# Nanobody variants against a G:T-mismatch repair endonuclease

The nanobody covered a helix near the C-terminus of its target, a G:T-mismatch repair endonuclease from Pseudomonadota, together with a neighboring strand. This surface presented valine, alanine, leucine and aromatic side chains, bordered by polar and charged residues.

Target sequence: MKGQTNRFITENAVQRKLRSSMTDAEMMLWCRLRHRQLAGYKFRRQHPFMDYVLDFVCLEKKLVVEIDGGRHLENERDKVRDQHLQQAGFCVLRFWNNQVMQETEAVLVVILAALQEGEA

Starting nanobody sequence: QVQLVESGGGVVQPGRSLRLSCAASGFTLSKFITGWYRQAPGKQRELVASILGNGRRNYYADSVKGRFTISRDNSKNTMYLQMNSLKPEDTAVYYCAKFNIKDGRILKNVWGQGTQVTVSS

Co-folded model of the target and the binder:
Amino acid sequence: MKGQTNRFITENAVQRKLRSSMTDAEMMLWCRLRHRQLAGYKFRRQHPFMDYVLDFVCLEKKLVVEIDGGRHLENERDKVRDQHLQQAGFCVLRFWNNQVMQETEAVLVVILAALQEGEA
Amino acid sequence: QVQLVESGGGVVQPGRSLRLSCAASGFTLSKFITGWYRQAPGKQRELVASILGNGRRNYYADSVKGRFTISRDNSKNTMYLQMNSLKPEDTAVYYCAKFNIKDGRILKNVWGQGTQVTVSS
Repeated sequence: MKGQTNRFITENAVQRKLRSSMTDAEMMLWCRLRHRQLAGYKFRRQHPFMDYVLDFVCLEKKLVVEIDGGRHLENERDKVRDQHLQQAGFCVLRFWNNQVMQETEAVLVVILAALQEGEA
Repeated sequence: QVQLVESGGGVVQPGRSLRLSCAASGFTLSKFITGWYRQAPGKQRELVASILGNGRRNYYADSVKGRFTISRDNSKNTMYLQMNSLKPEDTAVYYCAKFNIKDGRILKNVWGQGTQVTVSS
């Protein structure tokens, strides 16, 4: 675990730390969405769509849920992706990492409301 | 201007009931996600119950399921929280809230001023 291994382990630890809150937020939300826990709807994680990978999606309701660390708001590629999703009939919800971690129940309520949209 | 005003808090013994009211003005309750939060001393504010805009399904925190009932009277633009079988752990300031959602994101809620609920012998 020394020499080359230490440098590699250190670099991996930095990468995990830099992405820790996004990874934690993804796990937090997935633990609440998986196994049809949210009103029986099936969510998929890391779902491919065109050249993109979607954080979470409910295909039945065409609902996409994305967790942002802030950098996605300033990315023109994210705007184009959202346009492509909307053209394909998807609704896109975006939550900040800290909202998912600190306001998890509110996030789930918003997701549930979107899943029920259009139901009489 | 959007405003939420809570009432109905008080001091009660364990096992008793209270009904909280939240009168809304400046917006129509049924068009938005609204709900009740509570904050005990030294703790984070937590969502207790919520009505999704159409009222078809309501959300309840696990700690209050079966004891609390959220409801809405659209003609009075007023939301209620019926709290039965109260426990000391329910002691908190209760706030009603309106969610603000824009472009698929949660923005800052609109909050009422809060009403104190104290459950003690």

All structures and binding effects were computed rather than measured, and may be mistaken. Each candidate was compared with the working design, the best variant up to that point. Residues were numbered sequentially along each chain, without an antibody numbering scheme.

## 1. R105H

Arg105 in the binder's CDR3 formed a salt bridge with target Asp68 and lay against Leu73, Trp96 and the like-charged Arg94. R105H was predicted to weaken binding and was not kept. Histidine hydrogen-bonded to Asp68 and, backbone to backbone, to Arg94, while contacting Arg94, Phe95 and Trp96. Losing the salt bridge probably outweighed any relief of charge repulsion.

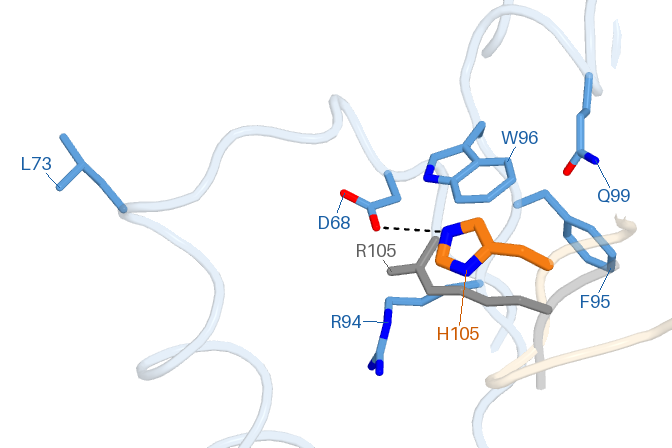
R105H, with the old side chain in gray, the new one in orange, and target residues including Asp68, Arg94 and Trp96 in blue. Dashes in these pictures mark polar contacts in a single prediction; the text goes by what most predictions agree on, which may be fewer bonds.

## 2. N54S

Asn54 in CDR2 only grazed target Gln116 and Glu119. N54S was expected to leave affinity about the same and was set aside. Serine hydrogen-bonded to target Glu117, and binder Arg57 gained contact with target Leu112. The new hydrogen bonds may merely have replaced bonds to water.

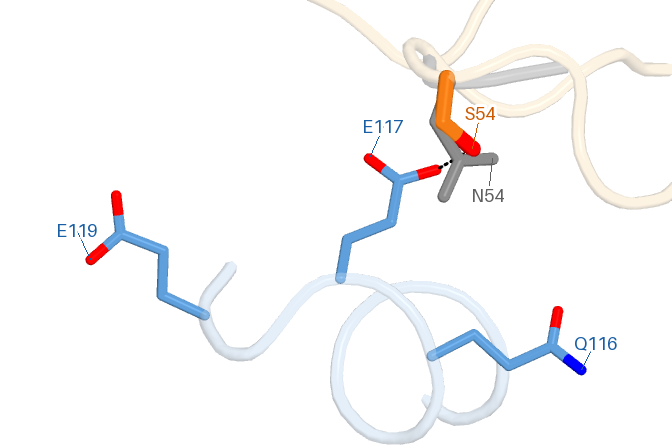
N54S beside target Gln116, Glu117 and Glu119.

## 3. R57F

Arg57 in CDR2 rested against target Gln116. R57F was computed to be neutral, so arginine stayed. The ring contacted target Leu112 instead, apparently exchanging one peripheral contact for another of similar value.

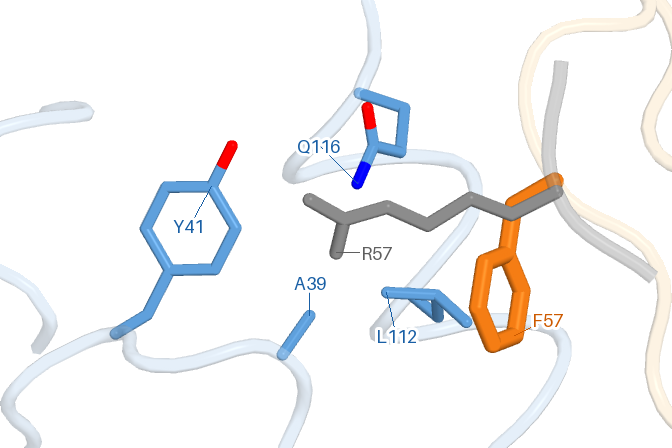
R57F with target Ala39, Tyr41, Leu112 and Gln116.

## 4. F99L

Phe99 in CDR3 covered Ala106, Val109 and Val110 on the target helix. F99L was expected to reduce affinity sharply and was rejected. Leucine kept only a glancing contact with Val110. Although hydrophobic, it seemed too small to span the patch.

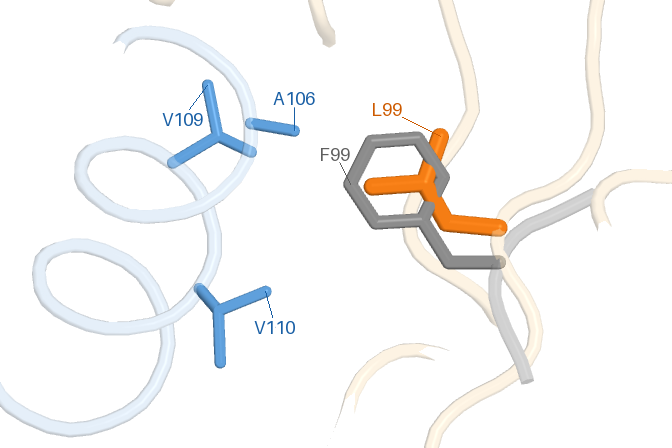
F99L with target Ala106, Val109 and Val110.

## 5. N54H

N54H replaced the CDR2 asparagine that brushed target Gln116 and Glu119. Predicted binding hardly changed, and the mutation was not adopted. Histidine found no stable partner, although binder Arg57 gained contact with target Ala39. As with serine, the result suggested that position 54 contributed little.

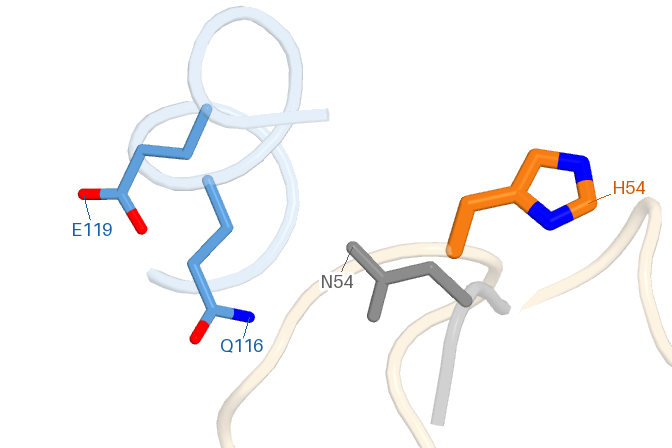
N54H with target Gln116 and Glu119.

## 6. F99R

F99R put arginine in place of the CDR3 ring lying across target Ala106, Val109 and Val110. This candidate was expected to be a much weaker binder, and Phe99 was retained. Arginine formed a salt bridge with target Glu103 but gave up the nonpolar contacts. The ion pair was probably poor compensation for uncovering the hydrophobic patch.

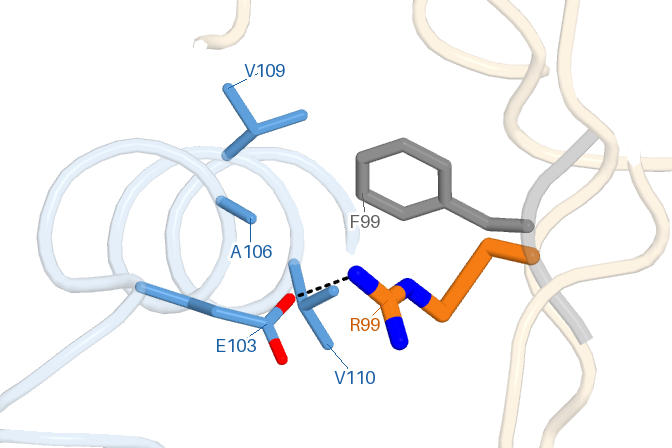
F99R with target Glu103, Ala106, Val109 and Val110.

## 7. L52W

Leu52 in CDR2 sat against Val109, Leu112 and Ala113 of the target helix. L52W was predicted to strengthen binding and entered the working design. Tryptophan preserved those contacts and added a hydrogen bond to target Gln116. Its broad ring likely suited a spot where nonpolar surface adjoined a polar partner.

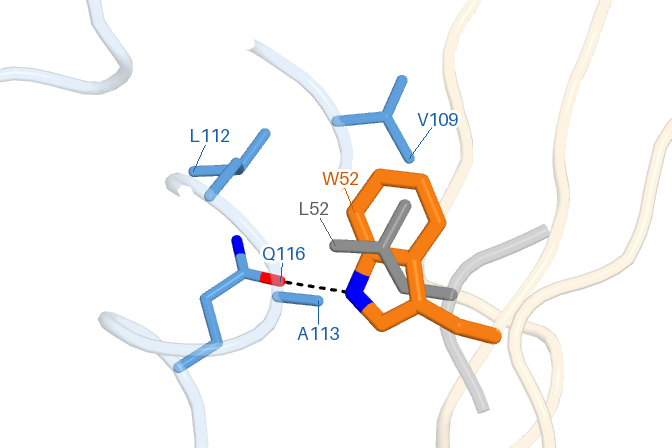
L52W with target Val109, Leu112, Ala113 and Gln116.

## 8. I106L

Ile106 in CDR3 contacted target Phe95, Val107 and Val110 and made a backbone hydrogen bond to Gln99. I106L was expected to enhance affinity and was carried forward alongside L52W. Leucine kept these interactions except for the one with Val107. The contacts alone did not explain the gain, though branching farther from the backbone may have eased the fit.

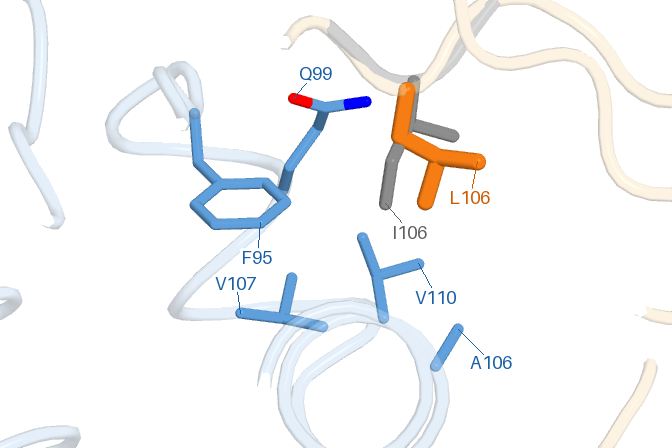
I106L with target Phe95, Gln99, Val107 and Val110.

## 9. N58T

Asn58 in CDR2 had no consistent contact with the target. N58T was expected neither to help nor to hurt, and was left out. Threonine likewise made no steady contact, as would be expected of a position outside the interface.

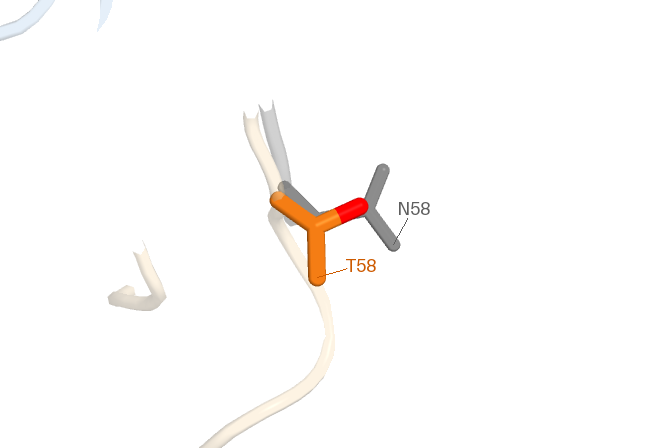
N58T, with no target residue near enough to be drawn.

## 10. W52Y

Trp52 in CDR2 lay on target Val109, Leu112 and Ala113 and hydrogen-bonded to Gln116. With W52Y, predicted affinity was about the same, so tryptophan remained. Tyrosine contacted target Ala113 and Glu117, hydrogen-bonding to the latter. Binder Ile33 gained contact with target Val109, and binder Arg57 with target Ala39, while binder Asn54 replaced Arg57 in bonding to the backbone of target Ala120. These adjustments may have offset the smaller ring.

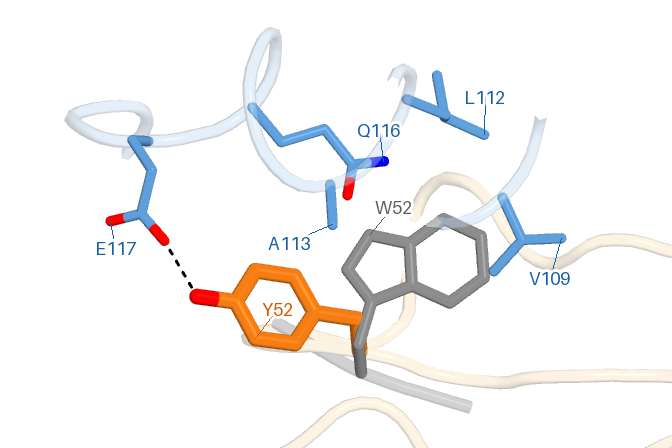
W52Y with target Val109, Leu112, Ala113, Gln116 and Glu117.

## 11. R57Q

In the working design, Arg57 of CDR2 still touched target Gln116 and now also made a salt bridge with Glu119 and a hydrogen bond to the Ala120 backbone. R57Q was computed to make little difference and was not retained. Glutamine kept only the Gln116 contact, suggesting that the bonds to the possibly mobile end of the target chain were worth little.

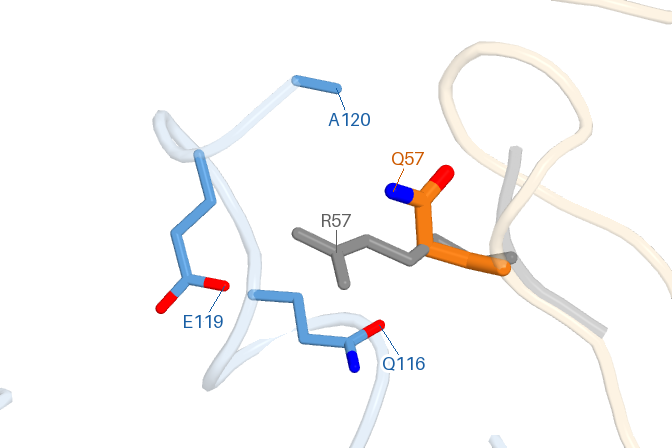
R57Q with target Gln116, Glu119 and Ala120.

## 12. L106Q

Leu106 in CDR3 nestled against target Phe95 and Val110, with a backbone hydrogen bond to Gln99. L106Q was computed to be strongly unfavorable and was discarded. Glutamine lost these interactions and made only a backbone-to-backbone hydrogen bond with target Arg94. Its amide was probably ill suited to such nonpolar surroundings.

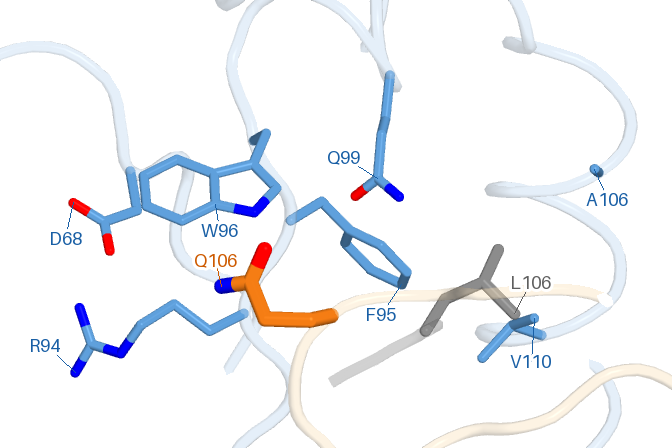
L106Q with target Arg94, Phe95, Gln99 and Val110.

## 13. L106F

L106F placed an aromatic ring where the CDR3 leucine met target Phe95 and Val110. The candidate was expected to bind about equally well, and leucine stayed. Phenylalanine preserved those contacts and the backbone bond to target Gln99, and added packing against target Gln99 and Ala106. The site apparently accommodated a larger hydrophobic group without rewarding it.

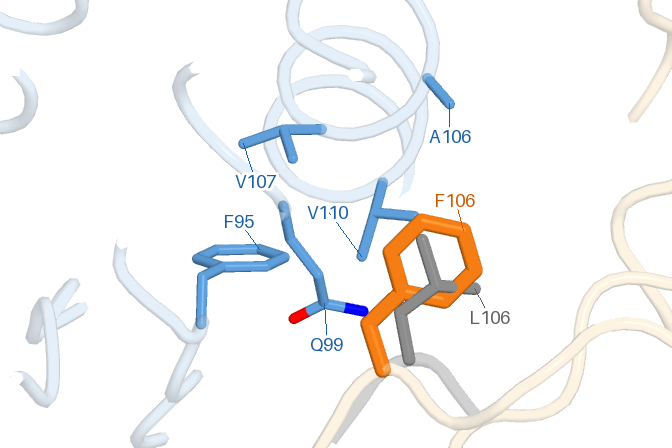
L106F with target Phe95, Gln99, Ala106 and Val110.

## 14. R57N

R57N shortened the CDR2 side chain that reached target Gln116, Glu119 and Ala120. No appreciable change in binding was predicted, and the working design stood. Asparagine made only a hydrogen bond to Gln116, again implying that neither length nor positive charge was essential here.

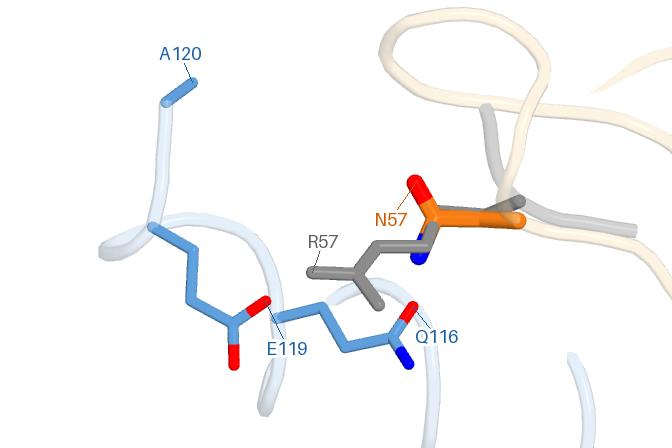
R57N with target Gln116, Glu119 and Ala120.

## 15. S50V

Ser50 in CDR2 touched target Val109. S50V was computed to be neutral and was not taken up. Valine touched the same residue and reached no others, so its extra nonpolar surface probably covered little more of the target.

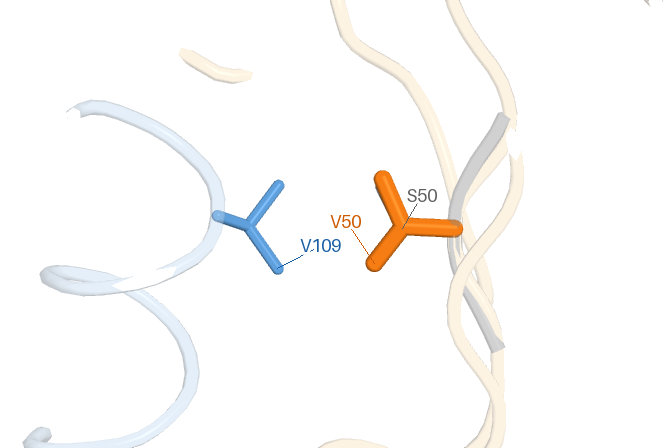
S50V beside target Val109.

## The final design and what the target favored

The best design overall carried L52W+I106L and was expected to be a much stronger binder than the starting nanobody. Its interface was modelled with confidence.

Final nanobody sequence: QVQLVESGGGVVQPGRSLRLSCAASGFTLSKFITGWYRQAPGKQRELVASIWGNGRRNYYADSVKGRFTISRDNSKNTMYLQMNSLKPEDTAVYYCAKFNIKDGRLLKNVWGQGTQVTVSS

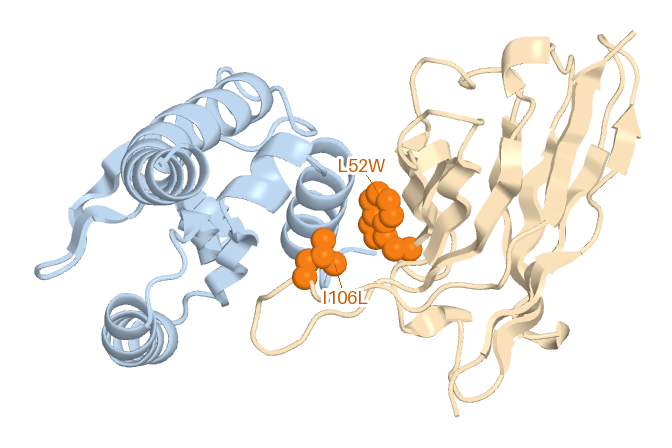
The final complex, with the target in pale blue, the binder in pale orange and the side chains of L52W+I106L as orange spheres.

The predictions favored hydrophobic coverage of the target helix from Ala106 to Ala113 and of the adjacent Phe95. Binder position 99 did best with phenylalanine among the residues tried. Position 52 favored an aromatic ring able to form a hydrogen bond, with tryptophan and tyrosine comparable. Position 106 called for a hydrophobic side chain, with leucine ahead of isoleucine and phenylalanine level with leucine. Beside this core, arginine was preferred to histidine at position 105, probably for its salt bridge with target Asp68.

Binder Ile33, Leu47, Tyr59 and Ile101 also contacted the helix, and binder Gly104 paired with the backbone of target Arg94, but these positions were not varied. Positions 50, 54, 57 and 58 tolerated the mutations tried without predicted benefit, even where new contacts appeared. The predictions argued most strongly against shrinking binder Phe99 or placing charged or polar groups on the hydrophobic patch, as in F99R and L106Q.